Mutating a nanobody against a four helix bundle protein

The target was a four helix bundle protein from the Parcubacteria group.

Target sequence: MVKIETFKDLKVWQKSHHLVLIVYRLTRSFFSDERYSLVSQIRRAVVSIASNIVEGFNRRSIKDSLNFYNISRSSLEEVKYQLLVVHDLDYISELDYQNVVSQCDKVGKMLNAWSNSQRINFNS

Starting nanobody, with each chain numbered sequentially: QVQLQESGGGLVQAGGSLRLSCAASGNTSSINVMGWYRQAPGKEREFVAGIADDYTFYADSVKGRFTISRDNAKNTVYLQMNSLKPEDTAVYYCAASLPFVSHLYWGQGTQVTVSS

The predicted pose of the binder on its target:
């Protein structure tokens, strides 16, 4: 049985980290100056999802932690929009788009569940 | 490189069922996601369903009627099509996405015809 001692034990972090790797691999085939700028923006945003989970996990105050989880959630929505742009510009296939958006949705659900569990523990 | 081979297409009456199969060979360990597209006469090829790891996802027009699944031991993906409608008539193509490749790999396609 694995106890939660580091951020690596958090399932929401594990899925967020996996999402980072997927987005990096997906955007690696982009080769134009226009695509390079969009790639840079998407990669920054997707890393922000995972890094803000790490930041929130390491805070002493639950209120501070919840604020970082809110920032993570905002970054996730930014990524979802940027993926829509990439898709509408035909830079990725529908198959790849649906896959990565489905994984974004799962991260979002896990992030909400984790945030809610921390709020409940704070109030108890 | 991967090769995709579809099977299971045919003629079926509306309300009926068919199960499509797509066997993958070649560099199958690198596949990110597999799925199905379809192309009706005079229309563009459109997404139907996909499967990656534990995740399945569907076009809105087939949700609740089609189920995609995978047999990892056989490198085979299945599309179970239930409650078929005439508008489901199309050539169905298996597709695979590999990392670092900007295009999909395609099978040859299998015809599905749903008569009213």

All structures and binding effects described here were computed, so experiments might show something different.

The first variant changed the binder's CDR3 loop, S to L at position 97 and L to S at position 104. It was flagged for a large predicted loss of affinity against the starting baseline. Binder S97 had hydrogen-bonded to target D96, and binder L104 had rested against target S93. Leucine cannot make that side-chain bond, but the variant could not be placed reliably on the target, so the cause remained uncertain.

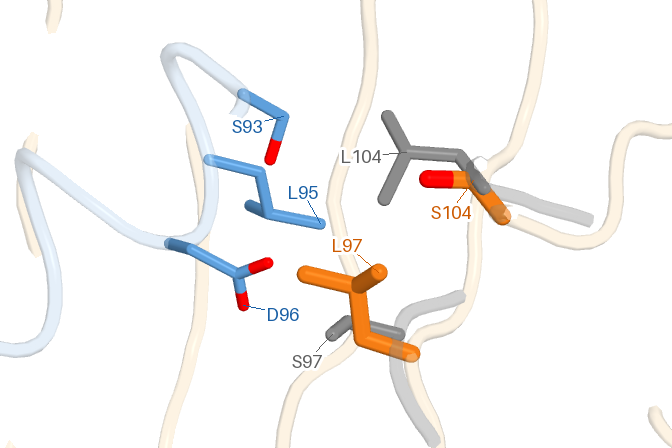
S to L at position 97 and L to S at position 104, overlaid on the earlier pose, with old side chains gray, new ones orange and target S93, L95 and D96 blue. These views use one predicted model apiece and draw its polar contacts as dashes; the description keeps to bonds found in a majority of the models.

The next mutation was Y to F at position 55, in CDR2. The direction of predicted binding was upward. The tyrosine had touched target Q103, whereas the phenylalanine lay against target S102, Q103 and K106, although binder F57 lost contact with target L95. Removing the hydroxyl probably let the ring settle along the nonpolar parts of these helical side chains. This variant became the baseline.

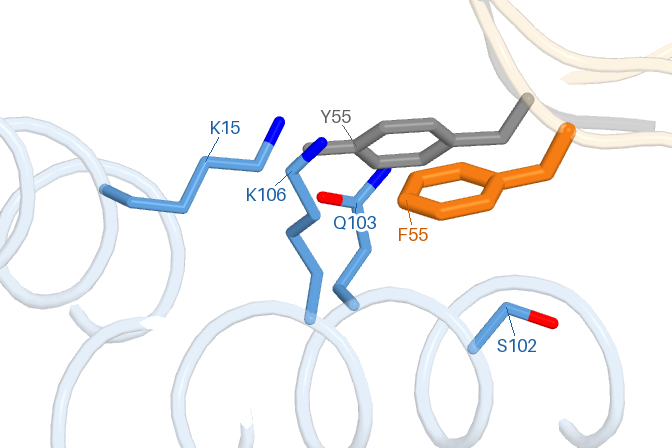
Y to F at position 55, with target K15, S102, Q103 and K106.

Following S to D at position 97 and L to V at position 104, the modelled complex was far less stable. Binder D97 hydrogen-bonded to target S93 but brought a negative charge close to target D96, the serine's former partner. The shorter V104 of the binder scarcely reached target S93. Repulsion and lost packing were both plausible causes, and neither mutation was kept.

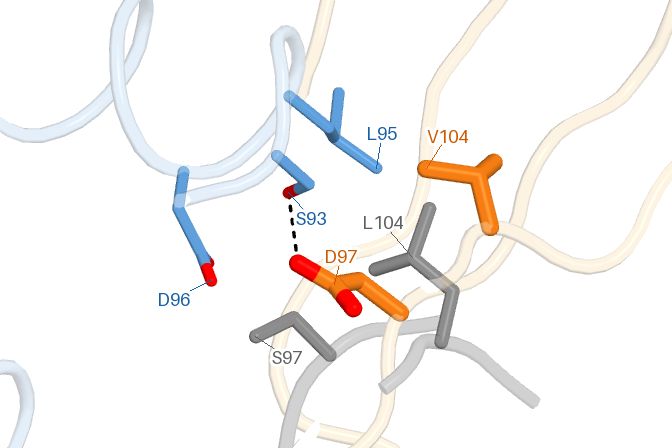
S to D at position 97 and L to V at position 104, with target S93, L95 and D96.

With S to P at position 102 and L to N at position 104 on the binder, predicted binding rose above the baseline. The serine had only grazed target S29, while the proline sat against target I92. The asparagine traded leucine's contact with target S93 for a hydrogen bond to the backbone of target L95. Hydrogen bonds also appeared from binder N32 to target D96 and from binder Y37, in the framework, to target E94, suggesting a better fit beyond CDR3. Both mutations were carried forward.

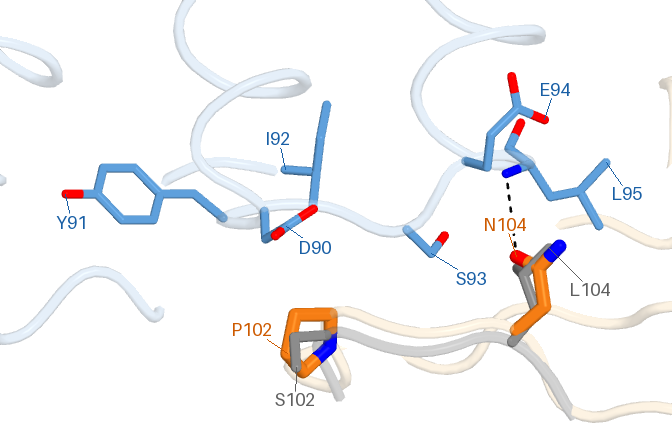
S to P at position 102 and L to N at position 104, with the old binder overlaid on the new pose beside target D90 through L95.

Compared with this baseline, a variant with F to V at position 55 and S to P at position 97 ranked far lower for predicted binding. Valine kept the contacts with target S102 and Q103 but missed target K106. Proline touched target L95 and D96 but had no hydroxyl to bond with the latter. The three hydrogen bonds just gained also vanished, and new links from binder D53 and D54 to target H18 and K15 evidently did not compensate.

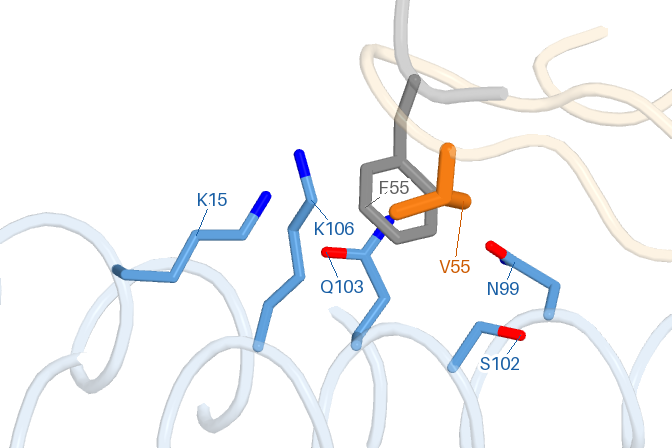
F to V at position 55, with target K15, N99, S102, Q103 and K106.

Given V to I at position 33 in CDR1 and F to Y at position 57 in CDR2, binding was expected to be greatly diminished. Locally, little changed: isoleucine added target D96 to valine's contacts with target L95 and N99, and either ring met target Q98, N99 and S102. Elsewhere, binder Y37 lost its bond to target E94, and binder F47 and F55 parted from target L95 and K106, respectively. Extra bulk at either position may have unsettled the fit.

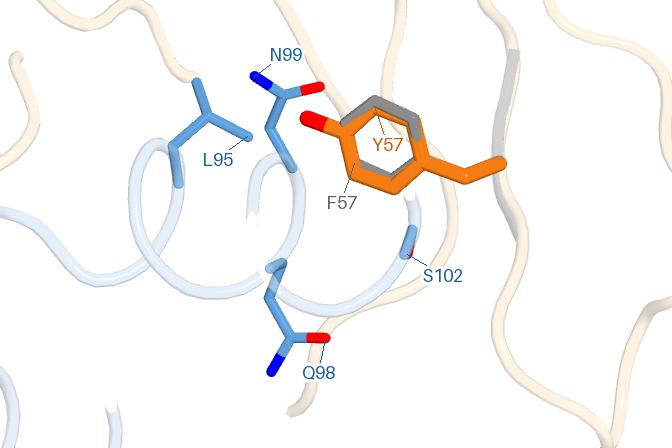
F to Y at position 57, with target L95, Q98, N99 and S102.

The mutations F to E at position 100 and P to G at position 102, both in CDR3, were flagged for a large loss of computed affinity. Binder F100 had lain against target R28 and S29, and binder P102 against target I92. In a shifted pose, the glutamate merely brushed target H18 and R25, and the glycine target L26 and D96. An acidic residue thus found no salt bridge despite the nearby arginines, and glycine may also have loosened the loop.

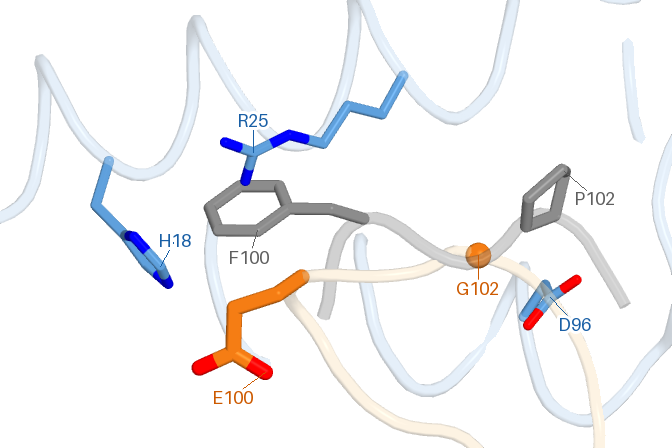
F to E at position 100 and P to G at position 102, with the old binder overlaid on the new pose beside target H18, R25 and D96.

For S to H at position 97 alone, predicted binding moved sharply downward. The serine had fitted against target L95 while bonding to target D96, and the histidine variant gave no dependable pose. Together with the leucine, aspartate and proline variants, this suggested that the site needed a small, uncharged hydrogen-bond donor.

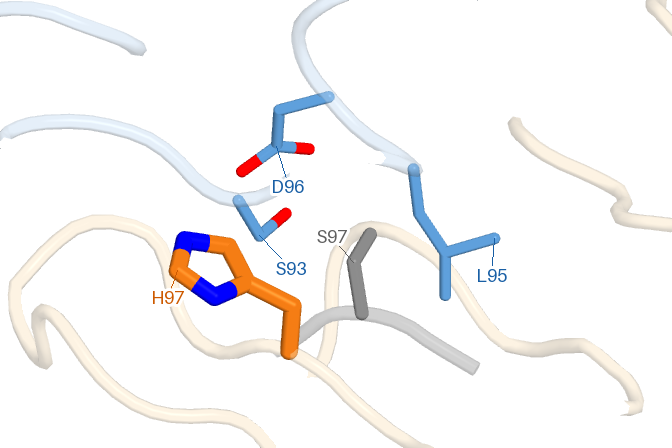
S to H at position 97, with target S93, L95 and D96.

After F to L at position 57 and P to V at position 102, the complex was predicted to be much less stable. Leucine retained target Q98 and S102 but lost the ring's contact with target N99. Valine exchanged target I92 for target Y91, and its backbone bonded to that of target S93, a residue that binder N104 also engaged. The lost aromatic surface may have outweighed these gains, though the two mutations were not separated.

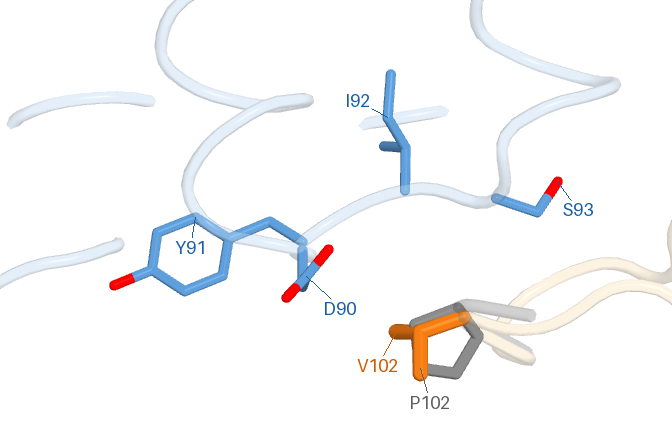
P to V at position 102, with target D90, Y91, I92 and S93.

Placing N to L at position 32, in the binder's CDR1, sent predicted binding far below the baseline. The asparagine had hydrogen-bonded to target D96, whereas leucine made only a glancing contact with target N99. Binder Y37 lost its bond to target E94, and binder S97 and F100 came away from target L95 and S29, respectively. A larger, nonpolar side chain seemed to disturb this polar site and the interface around it.

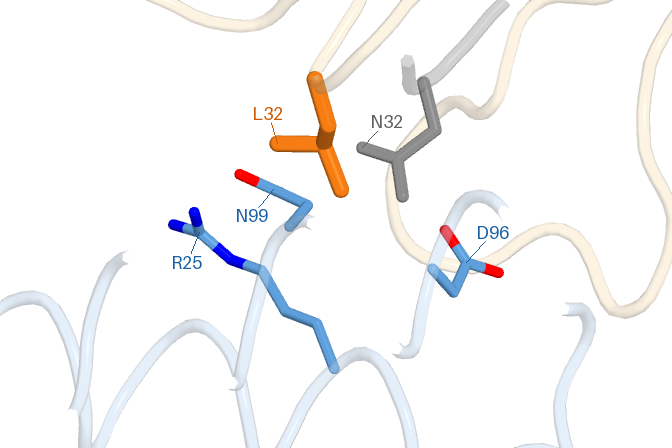
N to L at position 32, with target R25, D96 and N99.

Set against the baseline, the variant with F to Y at position 100 ranked much lower for computed binding. The ring's contacts moved from target R28 and S29 to target R25 and R28. Meanwhile binder N32 lost its bond to target D96, and binder Y37 lost both bonding and packing with target E94. Accommodating the hydroxyl may have drawn the binder away from these acidic residues.

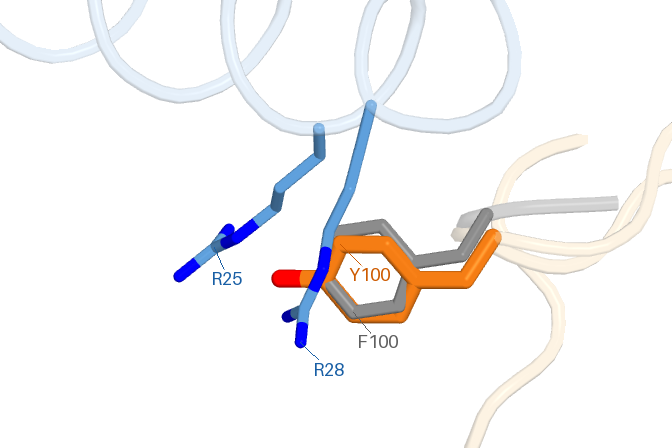
F to Y at position 100, with the old binder overlaid on the new pose beside target R25 and R28.

With G to V at position 35 in CDR1 and P to I at position 102, the expectation was for much weaker binding. Binder G35 had lain just within reach of target L95, and binder P102 had contacted target I92. Both mutations added branched bulk, but without a trustworthy pose the loss could not be assigned to either.

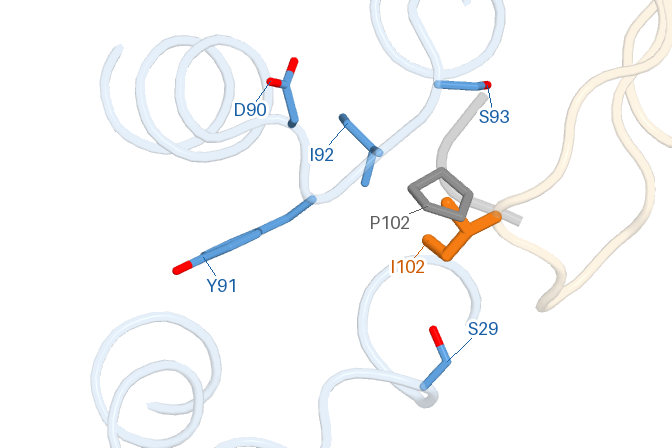
P to I at position 102, overlaid on the earlier pose beside target S29 and D90 through S93.

The single mutation G to L at position 35 was flagged for a steep fall in predicted affinity. Again no reliable pose emerged. Glycine's slight contact with target L95 might have suggested a gap to fill, but both variants at this position were consistent with another reading: the absence of a side chain left room for the target's leucine.

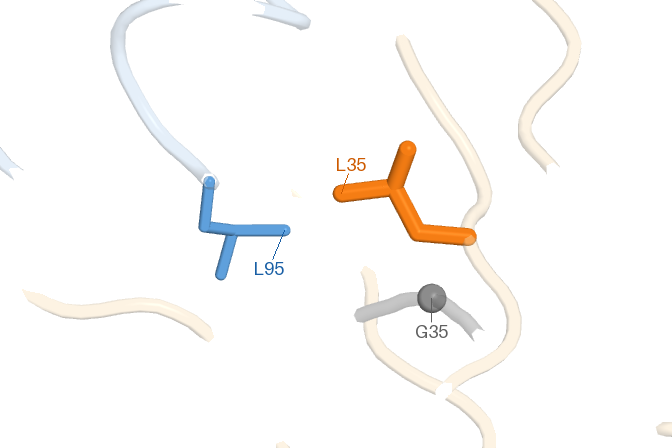
G to L at position 35, with target L95.

For V to F at position 33, the direction of modelled binding was strongly downward. Valine had nestled against target L95 and N99, and the phenylalanine variant could not be positioned with confidence. As the earlier isoleucine variant had also fared badly, space here was probably limited.

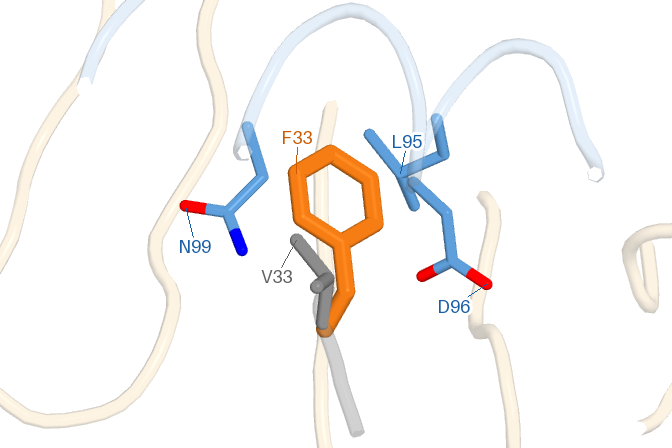
V to F at position 33, overlaid on the earlier pose beside target L95, D96 and N99.

Following F to N at position 100 and P to N at position 102, the modelled complex was more stable. Binder N100 kept the contact with target S29 and gave up target R28. Binder N102 kept target I92, added target Y91 and hydrogen-bonded to the backbone of target D90. An amide suits a loop with exposed backbone groups, which may explain the gain, although neither mutation was tested alone. The pair entered the baseline.

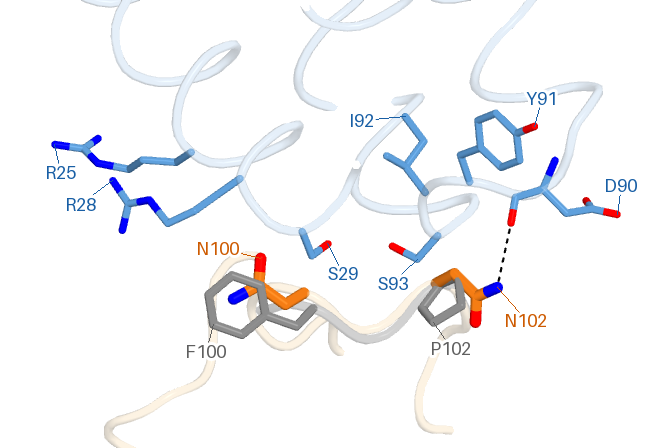
F to N at position 100 and P to N at position 102, with target R25, R28, S29 and D90 through S93.

With N to L at position 104 on the binder, restoring the starting residue, predicted binding fell far below the new baseline. Leucine returned to target S93, and the hydrogen bond to the backbone of target L95 disappeared. So did the bonds from binder N32 to target D96 and binder Y37 to target E94, though others formed to target Q103 and R28. This reversal isolated the value of the asparagine, which appeared to support a wider network.

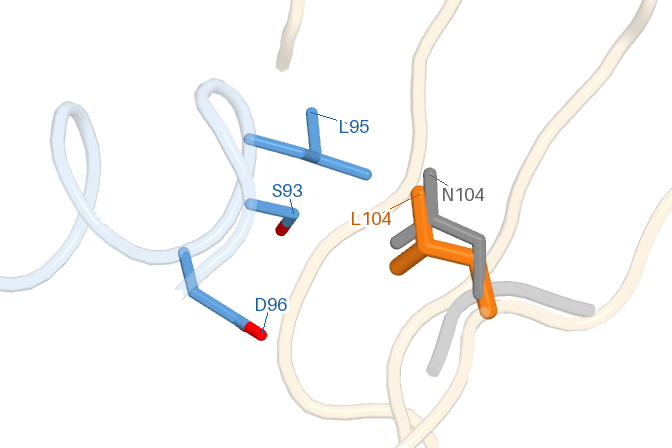
N to L at position 104, with the old binder overlaid on the new pose beside target S93, L95 and D96.

Relative to the baseline, a variant with F to L at position 57 and N to D at position 102 ranked far lower for predicted binding. It yielded no credible pose. The phenylalanine had covered target Q98, N99 and S102, and the asparagine had bonded to the backbone of target D90. Leucine offers less surface, while aspartate lacks the amide donor and could repel that acidic residue, so either mutation might have contributed.

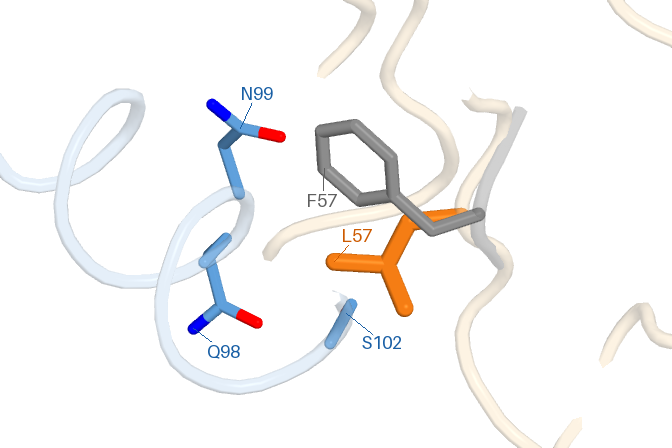
F to L at position 57, overlaid on the earlier pose beside target Q98, N99 and S102.

Given N to T at position 32, binding was expected to be about unaltered. Threonine lost the hydrogen bond to target D96 and hardly touched it, while binder S97 gained a bond to target S93 and lost contact with target L95. The asparagine's bond therefore seemed dispensable, and leucine's earlier penalty more likely reflected size or nonpolar character. The baseline retained asparagine.

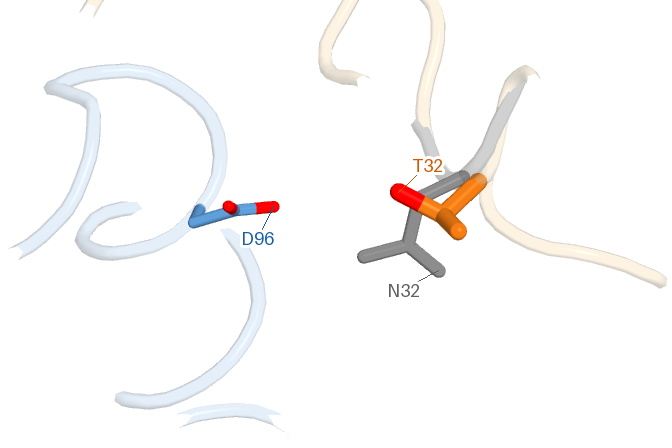
N to T at position 32, with target D96.

The best design overall carried Y to F at position 55, F to N at position 100, S to N at position 102 and L to N at position 104. Its predicted binding was far better than that of the start, and its interface was modelled with confidence.

Final sequence: QVQLQESGGGLVQAGGSLRLSCAASGNTSSINVMGWYRQAPGKEREFVAGIADDFTFYADSVKGRFTISRDNAKNTVYLQMNSLKPEDTAVYYCAASLPNVNHNYWGQGTQVTVSS

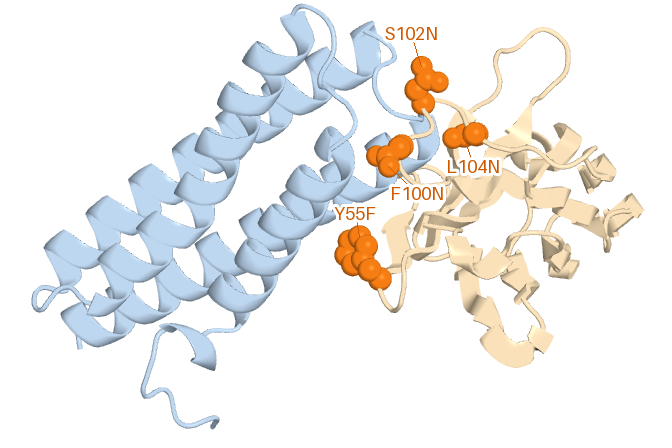
The final complex, with the target pale blue, the binder pale orange and side chains that differ from the start as orange spheres.

The predictions favored a binder that fitted closely around target L95, using binder V33, Y37, F47 and S97, with glycine at position 35 apparently leaving room. Along the same target helix, from Q98 to K106, they favored phenylalanines at binder positions 55 and 57. Neutral hydrogen-bonding side chains suited the acidic stretch: binder Y37 for target E94, binder S97 for target D96, and asparagines at binder positions 102 and 104 for the backbones of target D90 and L95. Binder position 32 accepted asparagine or threonine, while asparagine at position 100 was supported only together with asparagine at 102.

The predictions disfavored large side chains at binder positions 33, 35 and 97, leucine at 32 or 104, and tyrosine in place of phenylalanine at 55 or 100. Less certainly, because the evidence came from paired mutations, they also argued against acidic residues at 97, 100 and 102 and against giving up the rings at 55 and 57.